# Side chains at the interface of a nanobody and RsmD

The target was RsmD, a 16S rRNA guanine methyltransferase, in a version from the bacterial candidate phyla. The binding site centered on a stretch of strand from V90 to S94. On one side lay a helical surface bearing K72, V75, M79 and I82, and on the other the run from M95 to D103.

Target sequence: MRIIGGIYKGYEIKMPKGIRPTSGLVKESIFNIIGNRILGAKVLDLFCGSGAIGLEALSRGAQSATFVEKNKRVVRVLMKNIKKLGCSDVDVISMDAMKLSLDSTYDIIFADPPYDMGYLERLIRKFNKSGKILVIEHSIRERLDVGETRRYGDTLVTYIWNL

The binder was a nanobody of 125 residues that reached the site with CDR2, CDR3 and part of its framework.

Starting binder sequence: EVQLVESGGGLVEAGGSLRLSCVASGLTLSTYNVAWFRQVPGQEREFVSHIKKRGGTTYYADSVKGRFTISRDNAKNAMYLQMNELKPDDTAVYYCAASPRSVIPISDDSSYSFWGQGTQVTVSS

Predicted structure:
């Protein structure tokens, strides 16, 4: 997978096996909808996997990114991607997002939890007050009664705007 | 020679408080990422808290949030863990750890290069 825009455009991101990647179409759509709000943003990438979304945010001018991923094998891939790009305004947290407590607030929170596992309501309860914008990637089989939703095949992306 | 020395452990009743200290020698702690971990014999080391080397951003395990506070005192080359509302489940050996690297997986004990010998905290019912 490659960085689509910004200062790291064209860099290849290593993807761990057994992890569903966000499609390039979905990623492009997310950043088109966020628009200039990414500039100078403090970003949180929950269930970040390879870091593709959070690294794209940094490339497009985010001030900083915090990456949360509990799988240590996946974190090793993330660390290689961070090193390859030379990113310095990053934090990496190798633990379950549901067991992490954050004192900071963020401008944008991305979350791509495992599909169909009942995470969505718990995630929103835990993190909704921690961010100005929540961007949640989820299955068409999982309903959210809040936010604005866009559909990309079997994937939904829901935006929760907390002004 | 680099040393991290913990102190302030002991026996305390549930609901009580302790303040752990970690004093460094052979390094300037303010230029290091610093964390507290704890371990019950026979279990894996558990992440407790982290404080970044610049900016003072802190991270906590959910199990200790609101009860524990990590801080540092650069003048004393030390960091602290204030532990309030202690519970029997907090009983463990507490370790101070430090890493010079700017970007680390902060909750992974393999990220930290320097370790103290530990201080025992025992919380009775």
């Amino acid at each position: 997978m490659r960085i689509i825009g910004g200062i790291y455009k064209g860099y290849e991101i290593k993807m761990p096996k057994g992890i569903r990647p966000t499609s390039g179409l979905v990623k492009e759509s997310i950043f088109n909808i966020i628009g200039n709000r990414i500039l100078g943003a403090k970003v949180l990438d929950l269930f970040c996997g390879s870091g593709a979304i959070g690294l794209e945010a940094l490339s497009r001018g985010a001030q900083s990114a915090t990456f949360v991923e509990k799988n240590k094998r996946v974190v090793r891939v993330l660390m290689k991607n961070i090193k390859k790009l030379g990113c310095s305004d990053v934090d990496v947290i190798s633990m379950d997002a549901m067991k992490l407590s954050l004192d900071s607030t963020y401008d944008i929170i991305f979350a791509d939890p495992p599909y169909d596992m009942g995470y969505l309501e718990r995630l929103i309860r835990k993190f909704n007050k921690s961010g100005k914008i929540l961007v949640i990637e989820h299955s068409i089989r999982e309903r959210l009664d809040v936010g604005e939703t866009r559909r990309y095949g079997d994937t939904l992306v829901t935006y929760i705007w907390n002004l | 020679e680099v040393q991290l020395v913990e102190s302030g452990g002991g026996l305390v009743e549930a609901g009580g408080s302790l303040r752990l200290s970690c004093v460094a020698s052979g390094l300037t702690l303010s230029t290091y990422n610093v964390a507290w971990f704890r371990q019950v014999p026979g279990q894996e080391r558990e992440f407790v808290s982290h404080i970044k080397k610049r900016g003072g951003t802190t991270y906590y395990a959910d199990s200790v949030k609101g009860r524990f506070t990590i801080s540092r005192d650069n003048a004393k080359n030390a960091m602290y863990l204030q532990m309030n509302e202690l519970k029997p489940d907090d009983t463990a050996v507490y370790y101070c750890a430090a890493s010079p690297r700017s970007v680390i997986p902060i909750s992974d004990d393999s990220s930290y290069s320097f370790w103290g010998q530990g201080t025992q905290v025992t919380v009775s019912s």

Residues are numbered sequentially along each chain, without an antibody numbering scheme. All structures here were computed, so every effect on binding is a prediction, not a measurement. Each variant made one swap in the current lead, meaning the best design up to that point, and was compared with it.

## D108L

In the starting design, D108 of CDR3 formed a salt bridge with the target's K72. Swapping it for leucine left predicted affinity about the same, and the starting design remained the lead. The leucine packed against target K72 and S94. Lysine has a long hydrocarbon stem, so nonpolar contact may have made up for the lost charge pair.

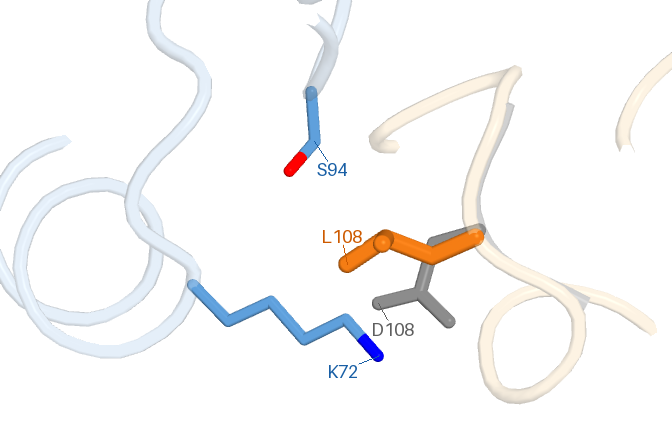
D108L beside target K72 and S94, with the old side chain in gray, the new one in orange and target residues in blue. In every panel, a dashed line is a polar contact in that particular model; some don't hold up in repeat predictions, and the text doesn't count them.

## I104A

The neighboring stretch of CDR3 held I104, which only grazed target M79 and V92. With alanine there, predicted binding was essentially unchanged, and the swap was not kept. Alanine brushed the same residues, suggesting that the larger side chain had contributed little.

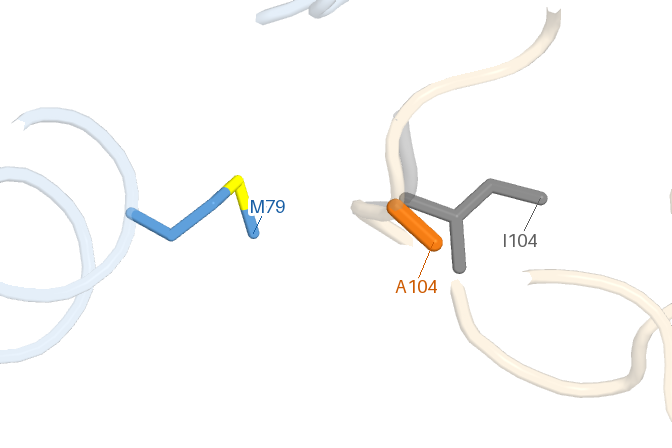
I104A with target M79.

## S113D

Binder S113, late in CDR3, had no lasting contact with the target. Predicted affinity rose when it became aspartate, and this variant became the current lead. The aspartate made no steady contact either, and binder Y60 stopped packing on target D103. The contacts do not explain the gain.

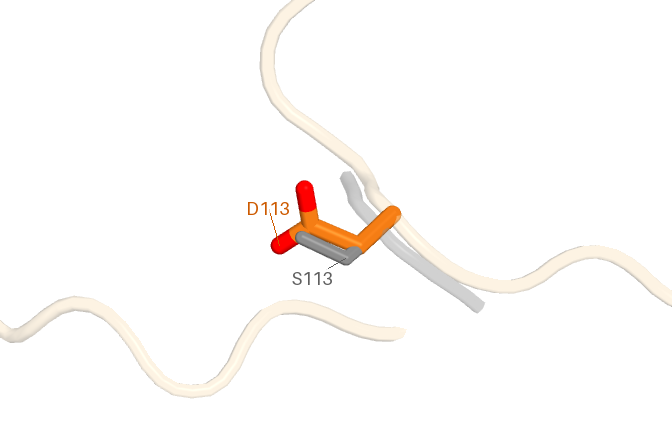
S113D, with no target residue near enough to be drawn.

## Y59R

In CDR2, Y59 hydrogen-bonded to target D91 and packed against D91, I93 and L102. Arginine in its place made predicted binding far weaker, so tyrosine stayed. The complex could not be modeled with confidence, leaving no new contacts to interpret. Arginine can pair with aspartate in principle, but it was probably a poor substitute for a flat ring lying against nonpolar side chains.

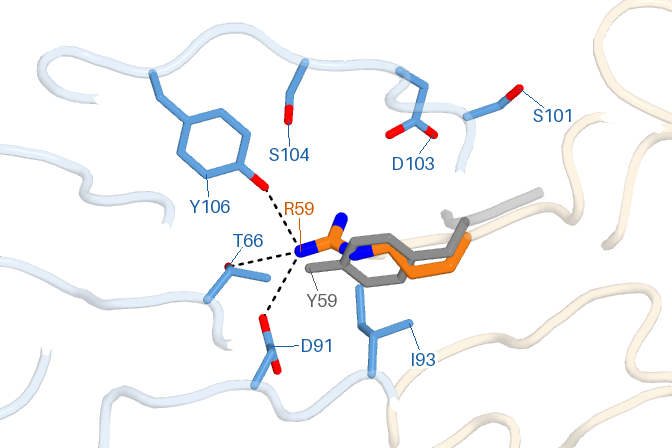
Y59R with nearby target residues, including T66, D91, I93 and S101.

## K52Y

Another CDR2 residue, K52, packed on target D91 and formed a salt bridge with it. Predicted affinity was lower with tyrosine, and the swap was dropped. The ring still packed on D91 but could not supply the charge. Binder R54 took up a salt bridge to D91, and binder Y59 gained a hydrogen bond to target T66. These apparently did not replace what a positive charge at position 52 had provided.

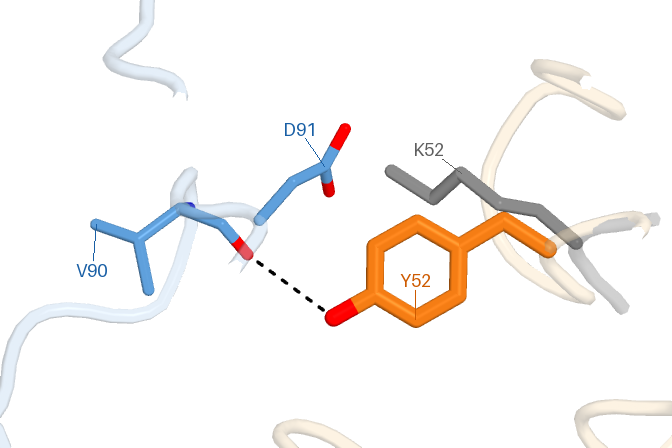
K52Y with target V90 and D91.

## V103I

The binder's V103, in CDR3, rested on target M79 and V90, between helix and strand. Lengthening it to isoleucine gave stronger predicted binding, and the swap joined S113D in the current lead. Isoleucine touched the same residues, while binder Y60 regained its packing on target D103. The extra carbon probably filled this nonpolar patch a little more completely.

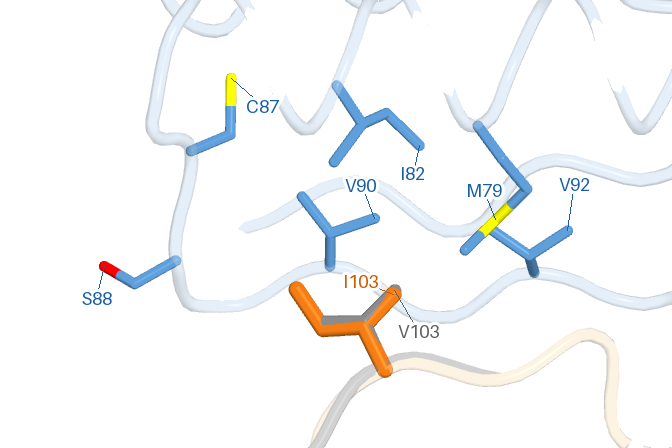
V103I among target M79, I82, V90 and V92.

## S107G

At this stage S107 of CDR3 hydrogen-bonded to target S94, including its backbone, and packed on M95. The swap to glycine removed that side chain. Predicted affinity rose sharply, and the variant became the current lead.

Glycine itself hardly touched S94 or M95, but the adjacent binder residue, I106, gained a backbone-to-backbone hydrogen bond with S94 alongside its existing one to V92. Binder T58 and Y60 lost their contacts with target D103, and binder P105 no longer packed on target V92. Glycine's small size and flexibility likely let CDR3 pair more closely with the target strand, outweighing those losses.

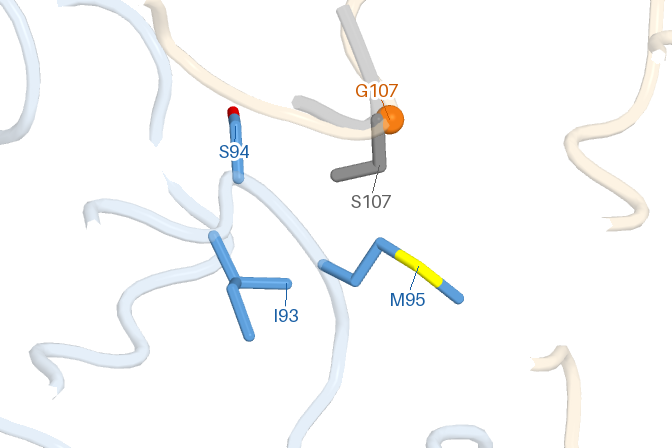
S107G next to target I93, S94 and M95.

## D108Y

In the glycine-containing lead, binder D108 both packed on target K72 and formed a salt bridge with it. Predicted binding was weaker with tyrosine, so aspartate was retained. The ring kept the packing without the charge pair, and binder T58 and Y60 recovered their contacts with target D103.

Leucine had given up the same salt bridge at no clear cost, so charge alone is an incomplete explanation. The ring may have been too bulky, or the bridge may have mattered more once G107 was present.

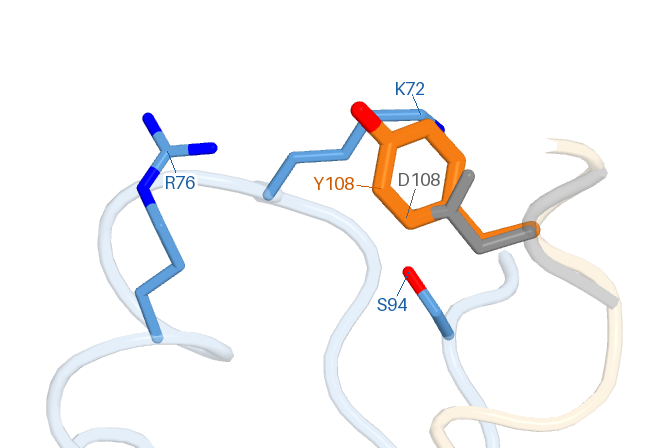
D108Y with target K72, R76 and S94.

## G107F

Binder G107, which lay only lightly against target S94 and M95, was swapped for phenylalanine. Predicted affinity fell steeply, and glycine stayed. The ring packed on target I93 and M95, but binder F47 lost its packing on M95 and binder I106 its packing on I93. The backbone hydrogen bond from binder Y60 to target S101 also disappeared. The ring seems to have displaced existing contacts, consistent with a position where even serine took up too much room.

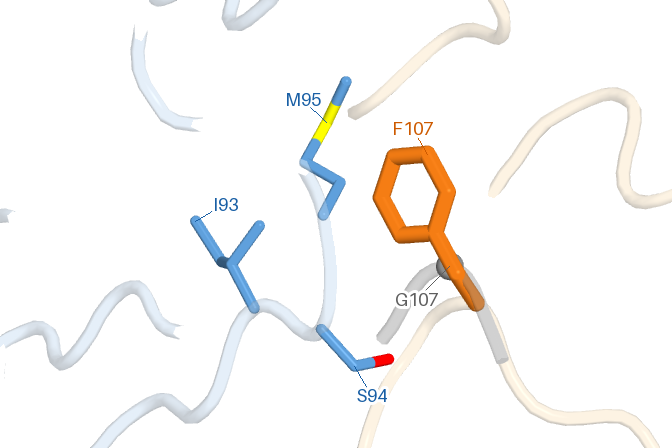
G107F against target I93, S94 and M95.

## K53R

K53 in CDR2 made no consistent contact with the target. Exchanging it for arginine had no clear effect on predicted affinity, and the lead was unchanged. Arginine found no steady partner either, although binder T58 regained its hydrogen bond to target D103. A like-charged swap away from the contact surface presumably had little to alter.

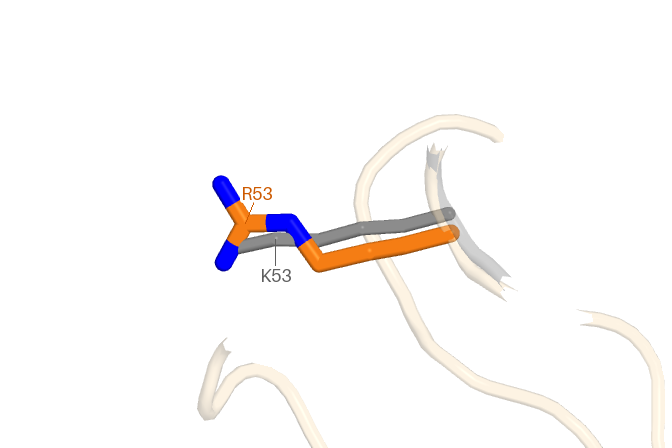
K53R, with no target residue within drawing range.

## K52R

Binder K52, with its packing and salt bridge to target D91, was next swapped for arginine. Predicted binding held about level, so the lead kept lysine. Arginine preserved both interactions. Set beside the tyrosine variant, this suggests that positive charge mattered more here than the exact shape of the charged group.

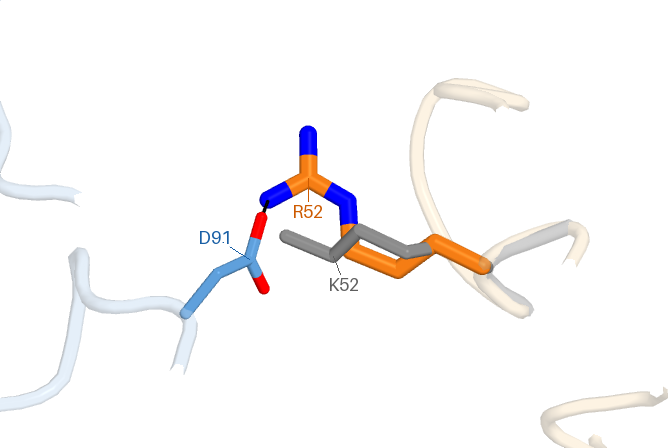
K52R with target D91.

## I103W

The lead's I103 packed on target M79 and V90, and this variant replaced it with tryptophan. Predicted affinity fell, and isoleucine was kept. Tryptophan stayed on M79 and reached I82 and V92, but no longer packed on V90. The broad ring probably fitted the patch less well than a compact branched chain, despite reaching more of its surroundings.

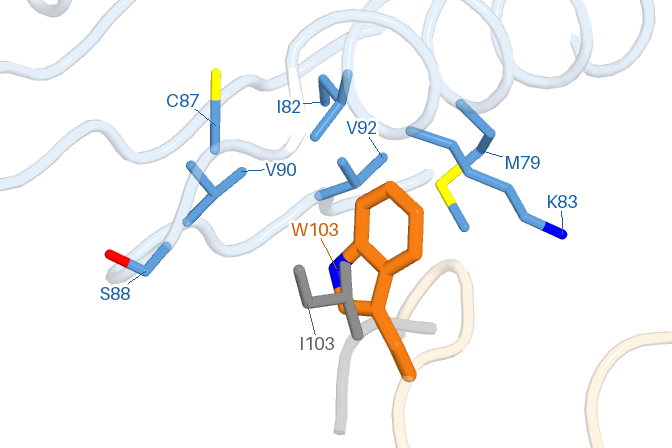
I103W among target M79, I82, V90 and V92.

## I103E

The same binder isoleucine, seated on target M79 and V90, was then changed to glutamate. The result was weaker predicted binding, and the swap was not carried forward. Glutamate made only glancing contact with those residues. A carboxylate is costly to strip of water, and this nonpolar surface likely offered nothing in return.

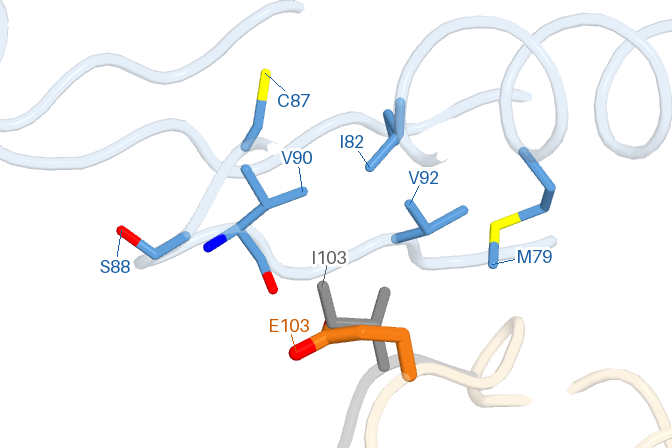
I103E near target M79, I82, V90 and V92.

## P105T

P105 in CDR3 packed against V75 and M79 on the target helix. With threonine, predicted affinity was lower, so proline remained. Threonine kept V75 but traded M79 for S94, while binder T58 and Y60 again contacted target D103. Proline offers a compact nonpolar surface and restrains the backbone, and losing either property could have caused the decline.

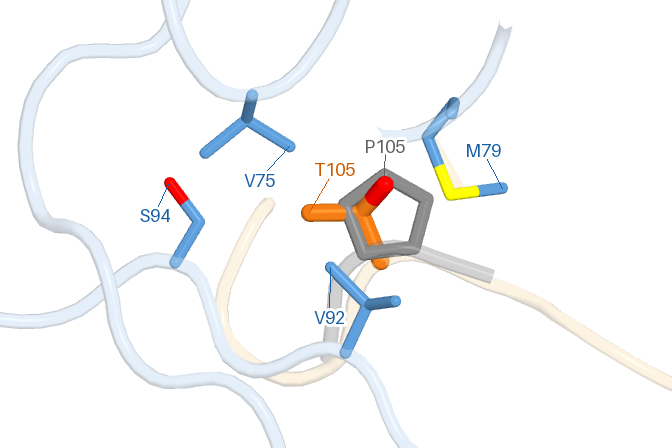
P105T with target V75, M79, V92 and S94.

## Y59E

Binder Y59, hydrogen-bonded to target D91 and packed on D91, I93 and L102, was swapped for glutamate. Predicted binding was much weaker, and the lead stood. Glutamate only skimmed target I93, S101 and L102, and the hydrogen bond was gone. Repulsion from D91 may have contributed, but arginine had also fared poorly, so the common cause was more likely the loss of the tyrosine ring and its hydroxyl.

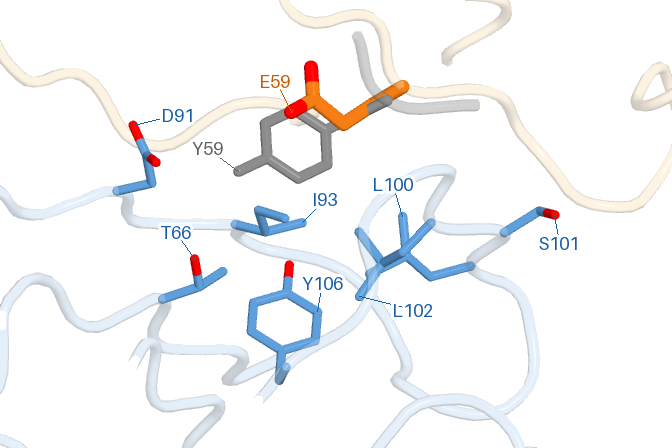
Y59E with surrounding target residues, including D91, I93, S101 and L102.

## P105Y

This variant put tyrosine in place of the binder's P105, which lay on target V75 and M79. Predicted affinity fell a long way, and the swap was discarded. Tyrosine still packed on both residues. Binder I106 added packing on target D91, and binder T58 and Y60 regained target D103. The contacts alone do not account for the drop, though a large ring without proline's backbone restraint may have distorted the loop.

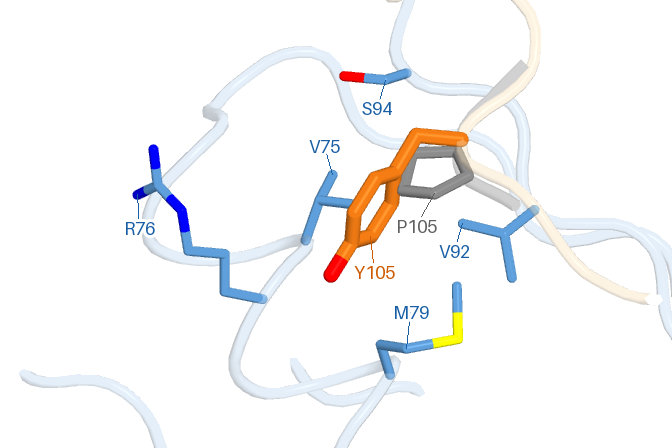
P105Y with target V75, R76, M79, V92 and S94.

## P105H

Histidine was also tried in place of binder P105 and its contacts with target V75 and M79. Predicted affinity was far lower, and proline stayed. No reliable bound arrangement emerged, so new contacts could not be assigned. Together with threonine and tyrosine, the result suggests that this spot suited proline's small, rigid shape and was especially intolerant of aromatic rings.

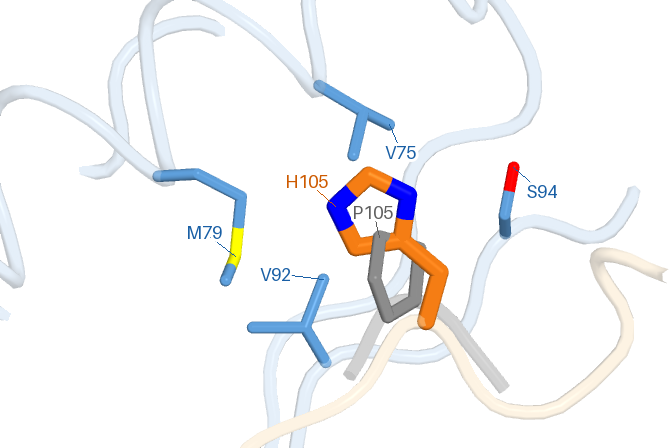
P105H near target V75, M79, V92 and S94.

## The final design

The best design overall carried V103I, S107G and S113D. Its predicted binding was far stronger than that of the starting nanobody, and its interface was modeled with confidence.

Final binder sequence: EVQLVESGGGLVEAGGSLRLSCVASGLTLSTYNVAWFRQVPGQEREFVSHIKKRGGTTYYADSVKGRFTISRDNAKNAMYLQMNELKPDDTAVYYCAASPRSIIPIGDDSSYDFWGQGTQVTVSS

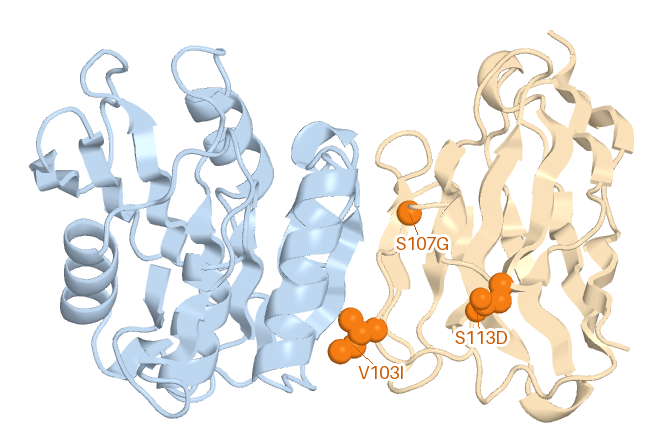
The whole final complex, with the target in pale blue, the binder in pale orange and side chains that differ from the start as orange spheres.

## What this target wants from a binder

The predictions favored a CDR3 lying close along the target strand, with the backbone of binder I106 bonded to target V92 and S94 and glycine at binder position 107. On the nonpolar surface of target V75, M79 and V90, they favored compact side chains: isoleucine at binder position 103 and proline at 105. Around target D91, they favored tyrosine at binder position 59 and lysine or arginine at 52.

Aspartate at binder position 108 paired with target K72, although leucine was tolerated in the starting design. Aspartate at 113 was favored for no visible reason, while binder positions 53 and 104 were indifferent to the swaps tried. Framework contacts from F47 to target M95, Y60 and K65 to target S101, and D62 to target K99 and K126 completed the interface, but those binder residues were never varied.

The predictions argued against aromatic rings at binder positions 52, 103, 105, 107 and 108, against glutamate at 103, and against charged replacements for Y59. Contacts with target D103 came and went without tracking the outcome. Overall, the models favored close backbone pairing and well-fitted side chains over added bulk.